Designing a nanobody against a Microviridae nonstructural protein

The nanobody covers a patch of strands, loops and a short helical stretch on a nonstructural protein from unclassified Microviridae, where hydrophobic side chains lie among charged ones. The structures are computed, and the effect of every mutation is inferred from a model's assessment of the interface, not from measurement.

Target sequence: MIIVSIKDLVADSFFEPKISANEAAAKRDFKLITTQPSDSLLYQRAEDFQMWKLGTWDNRTGTITMEPKLLEQGVKNDLRKQN

Starting nanobody: QVQLQESGGGLVQAGGSLRLSCAASGRPDSIYYIGWFRQAPGTEREFVAAITWNGGPPYYADSVKGRFTISIDKAKNTVYLQMNSLKPEDTAVYYCAATSSFTALAAIDYWGQGTQVTVSS

Predicted complex (target, then binder):
Amino acid sequence: MIIVSIKDLVADSFFEPKISANEAAAKRDFKLITTQPSDSLLYQRAEDFQMWKLGTWDNRTGTITMEPKLLEQGVKNDLRKQN
Amino acid sequence: QVQLQESGGGLVQAGGSLRLSCAASGRPDSIYYIGWFRQAPGTEREFVAAITWNGGPPYYADSVKGRFTISIDKAKNTVYLQMNSLKPEDTAVYYCAATSSFTALAAIDYWGQGTQVTVSS
């Protein structure tokens, strides 16, 4: 399992971390949040956010290993299509 | 609970300026993001500007960048939107909006009632 967090590039800070099954799941979830139309800043300003892997979580041993890695850069949405 | 109340809307000629205020009450220290949306009749609500409650670099929609400035007075629990070089396309009801969550969803939890801004040519 991996530890992930969304980074706010403007605030230069990370959201509360979450556990993800793998990198592909984290990328899929981030893509959905940043591309599904809503009032959230994650959609409205998707280009200001990134999905990061922070490390790994071994639930058998309770071990956290630091391994910071950019998984996905937010991409600016075409806001004209919100109609 | 957070309550948001906008003020400062009105009628102004193109090229003019207005300053909107949004007073936060109830539990304002629970706010993480605060900012402004706008909606013209027959359109979807549009993001305008935001800032973190503790202050920091602001977020702007491309359509207002360089003309609008968001700021916060934490002592008064009030966020401001200084709108300069106003255009007829800036005509809308402006809503204050706040997020109380520090989670990845960053959903809008609180909305104000709105204040009308009308820019005549």
């Amino acid at each position: 399992m991996i530890i992930v967090s969304i980074k706010d590039l403007v605030a230069d800070s990370f959201f509360e971390p979450k556990i993800s099954a793998n990198e592909a799941a984290a990328k899929r979830d981030f893509k959905l949040i940043t591309t599904q139309p809503s009032d959230s800043l994650l959609y409205q300003r998707a280009e200001d956010f990134q999905m990061w892997k922070l490390g790994t979580w071994d639930n058998r041993t309770g071990t956290i290993t630091m391994e910071p890695k950019l998984l996905e850069q937010g991409v600016k949405n075409d806001l004209r299509k919100q109609n | 609970q957070v309550q948001l109340q906008e003020s400062g809307g009105g009628l102004v000629q193109a090229g003019g300026s207005l300053r909107l205020s949004c007073a936060a009450s109830g539990r304002p220290d629970s706010i993480y993001y605060i900012g402004w949306f706008r909606q013209a009749p027959g359109t979807e609500r549009e993001f305008v500007a935001a800032i973190t409650w503790n202050g920091g670099p602001p977020y702007y929609a491309d359509s207002v960048k360089g003309r609008f400035t968001i700021s916060i007075d934490k002592a008064k629990n009030t966020v401001y939107l200084q709108m300069n070089s106003l255009k007829p396309e800036d005509t809308a009801v402006y809503y204050c909006a706040a997020t109380s969550s520090f989670t990845a969803l960053a959903a809008i939890d609180y909305w104000g009632q709105g204040t009308q801004v009308t820019v005549s040519s």

Numbering runs sequentially along each chain, without an antibody scheme. Every mutant is built on the running best and compared with it.

What does P57E do in CDR2, where proline packs against the target's Val10? Predicted affinity falls sharply, and the model finds no convincing way to dock the mutant. A charged, flexible glutamate is probably a poor substitute for a rigid ring beside a hydrophobic residue.

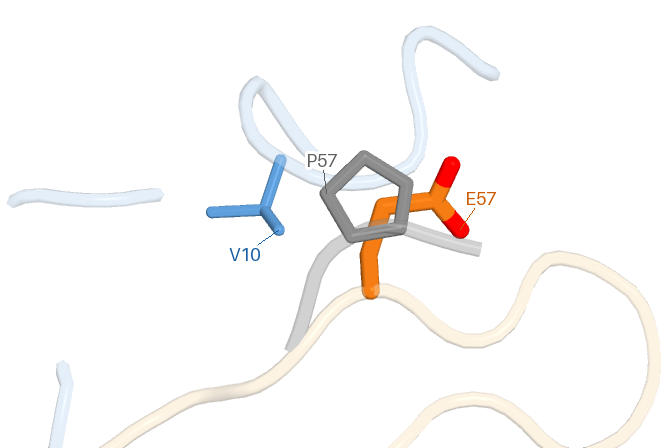
P57E beside the target's Val10, with the old side chain gray, the new one orange and target residues blue. Throughout, dashed lines are the polar contacts of just the one model drawn; the description keeps to bonds found in a majority of the models.

How does T103S fare, given that this CDR3 threonine only grazes the target's Phe15 and Glu16? Predicted affinity hardly moves, and the starting design stays. Serine makes no steady contact, so the lost methyl group seems to matter little.

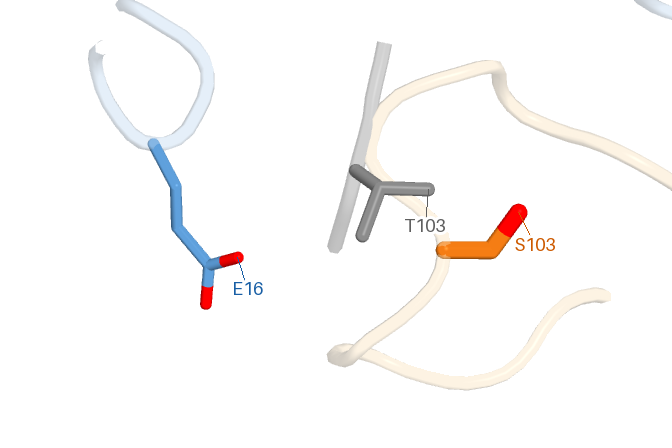
T103S with the target's Glu16.

What happens with Y59F, at a CDR2 tyrosine that hydrogen-bonds to the target's Asp8 and packs on Asp8 and Val10? There is a steep fall in predicted affinity, with no reliable pose. Phenylalanine lacks only the hydroxyl, which suggests that Asp8 needs a hydrogen-bond partner here.

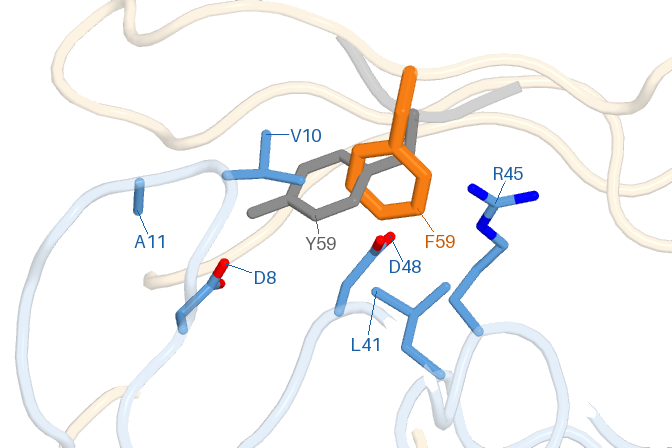
Y59F among the target's Asp8, Val10, Leu41, Arg45 and Asp48.

And T52L, where the CDR2 threonine just brushes the target's Ala11? Predicted affinity falls a long way, and the placement becomes uncertain. So light a contact does not explain this, though a larger side chain may crowd the site or disturb the loop.

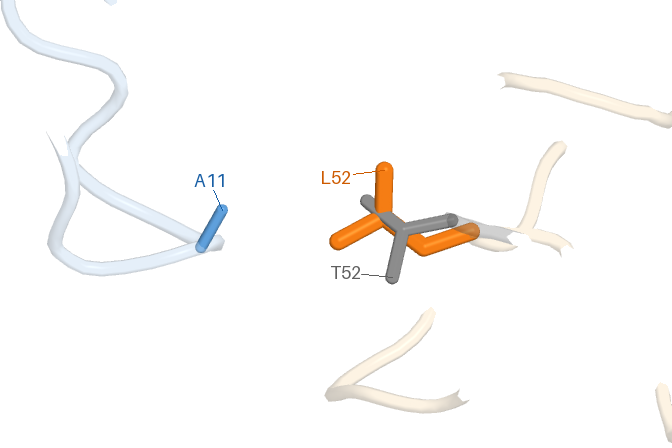
T52L next to the target's Ala11.

What comes of Y33L in CDR1, where tyrosine hydrogen-bonds to the target's Asp8 and rests on Phe15 and Leu41? The mutant's predicted affinity falls heavily, and no trustworthy complex emerges. Leucine is hydrophobic but offers neither the hydroxyl nor the broad ring, and both probably contribute.

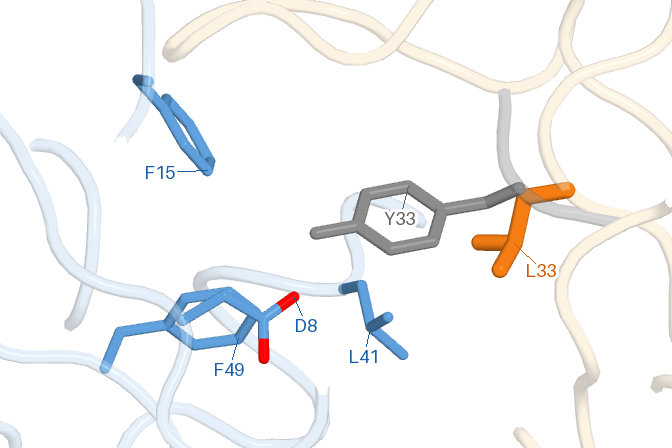
Y33L with the target's Asp8, Phe15, Leu41 and Phe49.

How about L105W, at a CDR3 leucine that packs on the target's Ile33 and makes a backbone hydrogen bond to Ser40? Predicted affinity falls. Tryptophan lies against the target's Ile6, Phe15 and Lys18 instead, so its bulk may shift the loop away from Ser40.

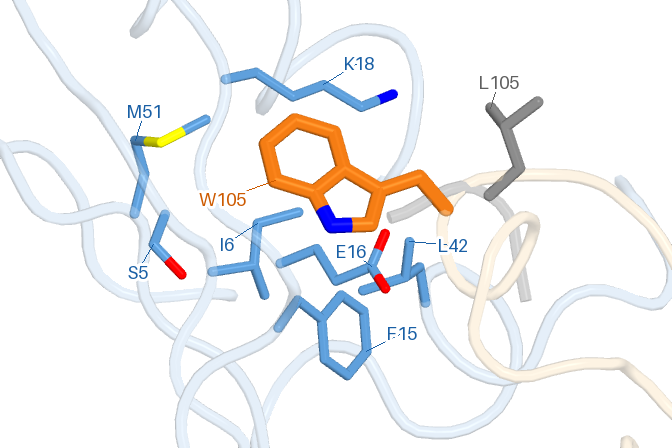
L105W near the target's Ile6, Phe15 and Lys18.

What if Y33N, replacing the tyrosine that meets the target's Asp8, Phe15 and Leu41, accompanies I108V, at a CDR3 residue lying against the target's Asp39? Predicted affinity falls steeply, leaving no dependable pose. Losing the tyrosine ring would fit the Y33L result, but the effects of the two mutations cannot be separated.

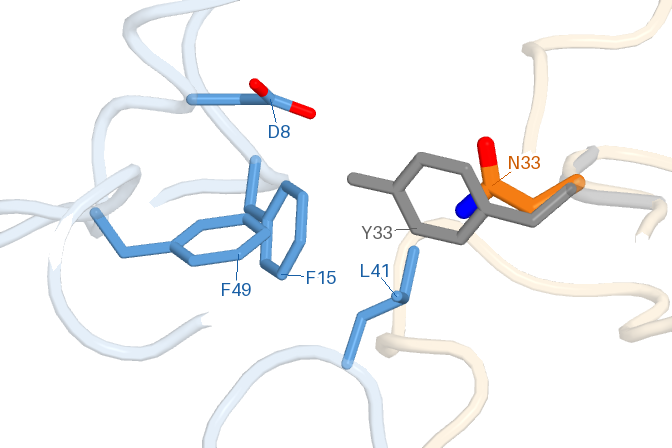
Y33N laid onto the earlier design's pose, with the target's Asp8, Phe15, Leu41 and Phe49.

What follows from S101R, at a CDR3 serine with no steady target contact? Predicted affinity rises, and this mutant becomes the running best. Arginine makes no steady contact either. Elsewhere, the nanobody's Tyr59 gains packing on the target's Arg45, while its Phe102 leaves Phe15. These shifts do not clearly explain the gain, which may reflect loop shape or overall charge.

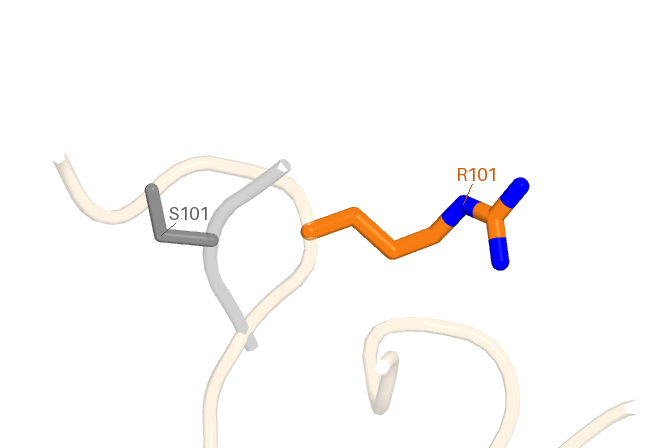
S101R, with no target residue close enough to be drawn.

How does T52R, at the threonine grazing the target's Ala11, combine with A106S, at a CDR3 alanine whose backbone hydrogen-bonds to the target's Ser40? Together they bring a fall in predicted affinity. Arginine packs on Ala11 and hydrogen-bonds to the target's Ser13, but the new serine only skims Ser38 and Ser40. Either the added bulk or the lost backbone bond could be responsible.

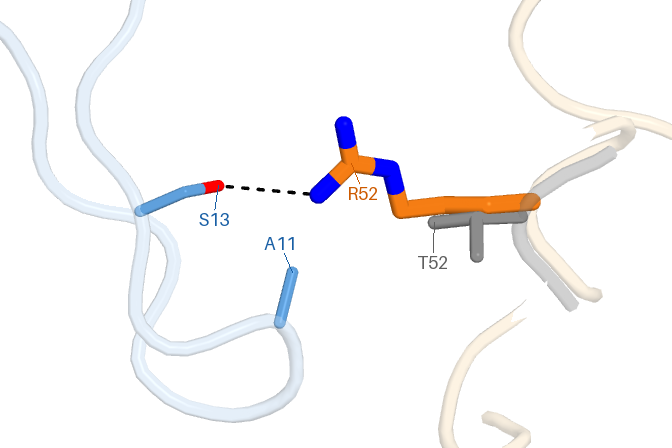
T52R with the target's Ala11 and Ser13.

What does Y59H do to the site where tyrosine now hydrogen-bonds to the target's Asp8 and packs on Asp8, Val10, Leu41 and Arg45? Predicted affinity rises, and the mutation is carried forward. Histidine hydrogen-bonds to both Asp8 and Asp48 while packing on Val10, Leu41, Asp48 and Phe49. The nanobody's Tyr32 also reaches Phe15, and its Tyr33 reaches Phe49. A compact ring with polar nitrogens seems to suit these aspartates, to which phenylalanine could offer no such bonds.

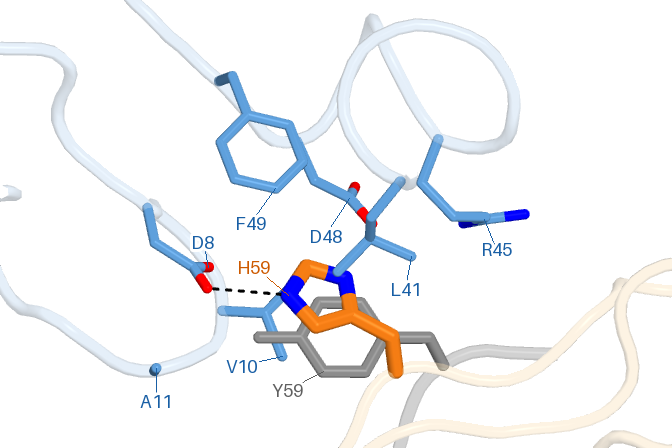
Y59H among the target's Asp8, Val10, Leu41, Asp48 and Phe49.

What about T52Y, beside the target's Ala11, together with L105V, where leucine now packs on the target's Phe15 and bonds through its backbone to Ser40? For this pair, predicted affinity falls. The new tyrosine finds no steady contact, and valine packs on the target's Ile33 while keeping the Ser40 bond. The nanobody's Tyr33 loses Phe49, which may contribute, but this mutant alone cannot show which mutation is responsible.

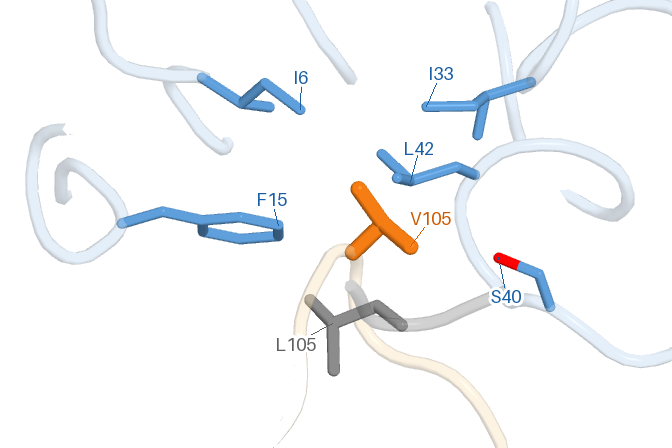
L105V with the target's Phe15, Ile33 and Ser40.

How do A106G and A107G fare, when the first CDR3 alanine lightly touches the target's Ile33, Ser38 and Ser40, and the second only Ser40? Predicted affinity is essentially unchanged, so the running best stands. Gly106 has no steady contact, Gly107 still grazes Ser40, and the nanobody's Leu105 loses its backbone bond there. Neither methyl group appears essential.

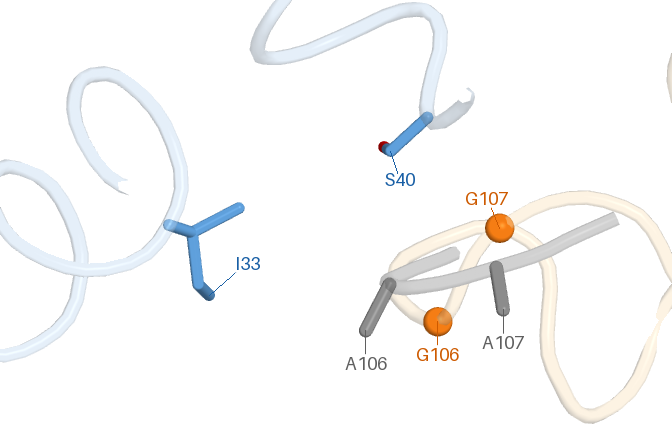
A106G and A107G near the target's Ile33 and Ser40.

And A107G alone, at the alanine that skims the target's Ser40? Predicted affinity holds level, and the mutation is not kept. Glycine makes the same faint contact, consistent with a peripheral position.

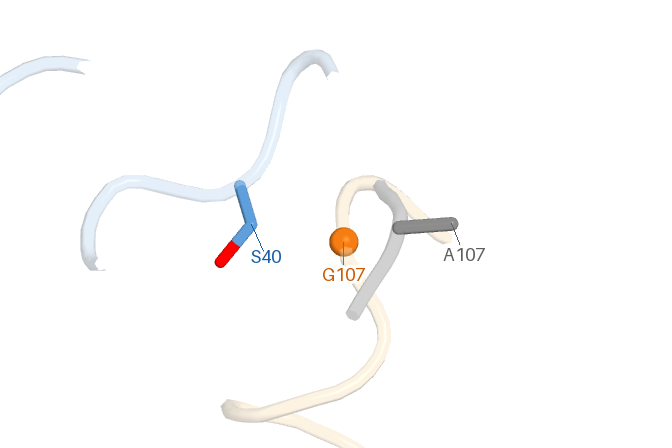
A107G beside the target's Ser40.

What does T52Y do by itself, replacing the threonine that brushes the target's Ala11? Predicted affinity falls, even though tyrosine hydrogen-bonds to the target's Asp8 and Ser13 and packs on Ala11. The nanobody's Tyr33 again loses Phe49. Every mutant with a larger residue at position 52 has done worse, which suggests that bulk here unsettles its surroundings.

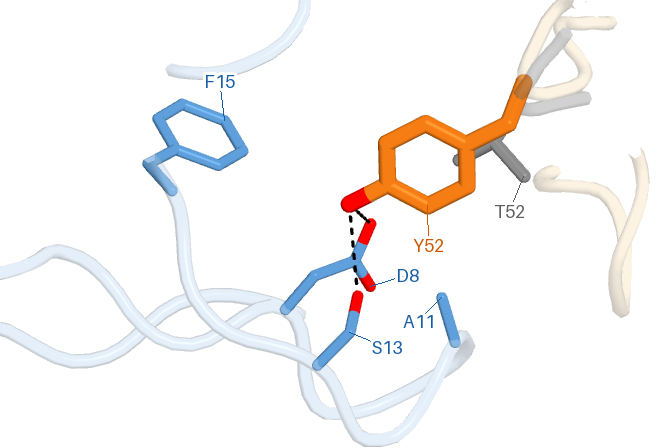
T52Y with the target's Asp8, Ala11, Ser13 and Phe15.

What becomes of A50K, at a CDR2 alanine packed against the target's Leu41? A large fall in predicted affinity follows, and the model cannot settle on a pose. A long, charged lysine probably does not fit this close hydrophobic contact.

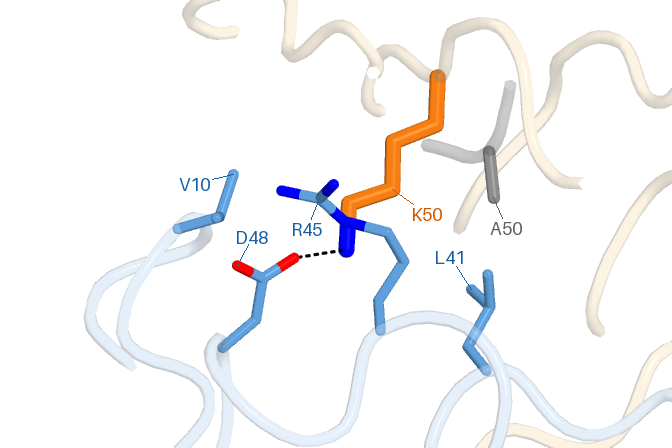
A50K among the target's Val10, Leu41, Arg45 and Asp48.

How does P58A, at a CDR2 proline grazing the target's Val10, pair with L105V, at the leucine that meets the target's Phe15 and Ser40? Predicted affinity rises, making this the running best. Ala58 still only grazes Val10, and Val105 keeps Phe15 but gives up the backbone bond to Ser40. The nanobody's Ala106 gains packing on the target's Leu42. The smaller valine may let CDR3 settle closer, or alanine may relax CDR2, but neither mutation is tested alone.

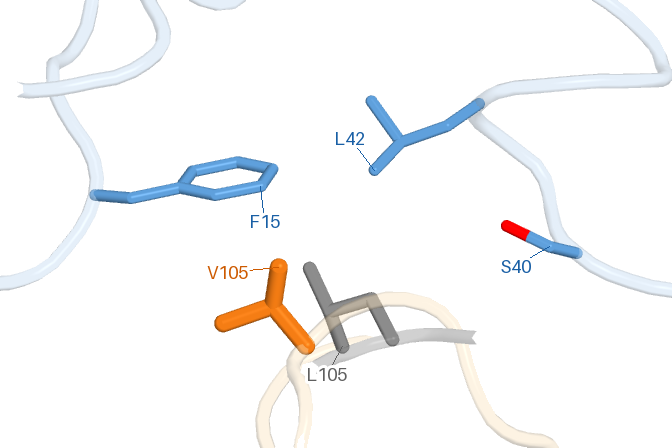
L105V with the target's Phe15, Ser40 and Leu42.

What results from A106E, where alanine now packs on the target's Leu42 and hydrogen-bonds through its backbone to Ser40? Predicted affinity stays about the same, and alanine is retained. Glutamate keeps the Ser40 bond, forms a salt bridge with the target's Lys18 and packs on Ile33 instead of Leu42. The cost of stripping water from the charges may offset the bridge.

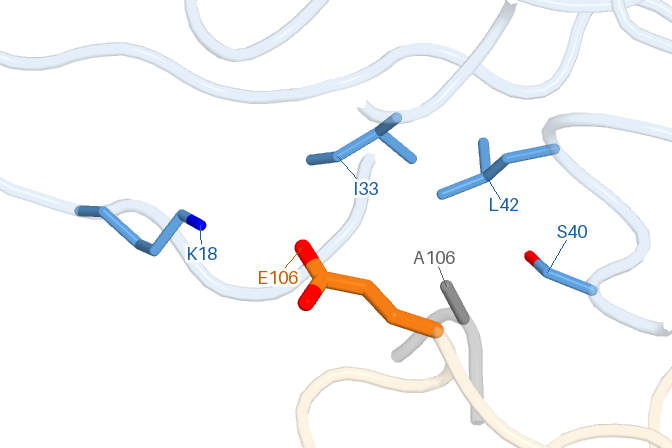
A106E with the target's Lys18, Ile33, Ser40 and Leu42.

The best design overall carries P58A, Y59H, S101R and L105V. Its predicted affinity is far above that of the start, and its interface is modelled with confidence.

Final nanobody: QVQLQESGGGLVQAGGSLRLSCAASGRPDSIYYIGWFRQAPGTEREFVAAITWNGGPAHYADSVKGRFTISIDKAKNTVYLQMNSLKPEDTAVYYCAATSRFTAVAAIDYWGQGTQVTVSS

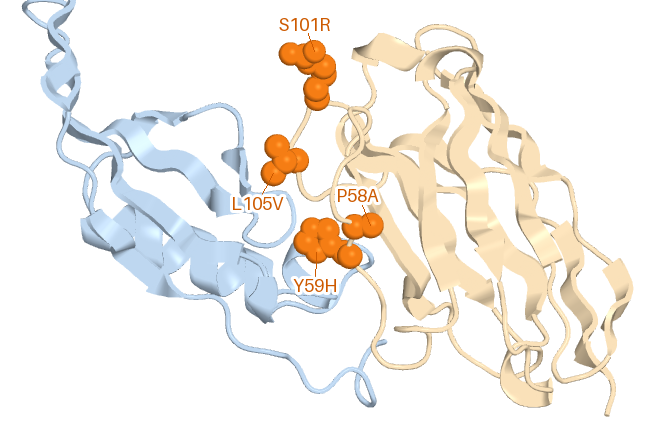
The final complex, with the target pale blue, the nanobody pale orange and side chains that differ from the start as orange spheres.

So what does this target want from a binder? The predictions favor rings that can hydrogen-bond to its Asp8: tyrosine at nanobody position 33, which also covers the target's Phe15 and Leu41, and histidine at 59, which also reaches Asp48. They favor proline at 57 against the target's Val10, alanine at 50 against Leu41 and a small residue such as threonine at 52. In CDR3 they favor arginine at 101, for unclear reasons, and a modest aliphatic side chain at 105, with valine's gain seen only alongside Ala58. Positions 103, 106 and 107 appear more tolerant.

The framework also contributes, though no mutant tests it. The nanobody's Phe47 packs on the target's Leu41, Gln44 and Arg45, its Phe37 and Trp111 lie against Asp39, and salt bridges link its Arg45 to the target's Asp39 and its Asp62 to the target's Arg45 and Lys76. The predictions argue against long or charged side chains at 50 and 57, bulk at 52 and 105, and the removal of a hydrogen-bond partner for the target's Asp8.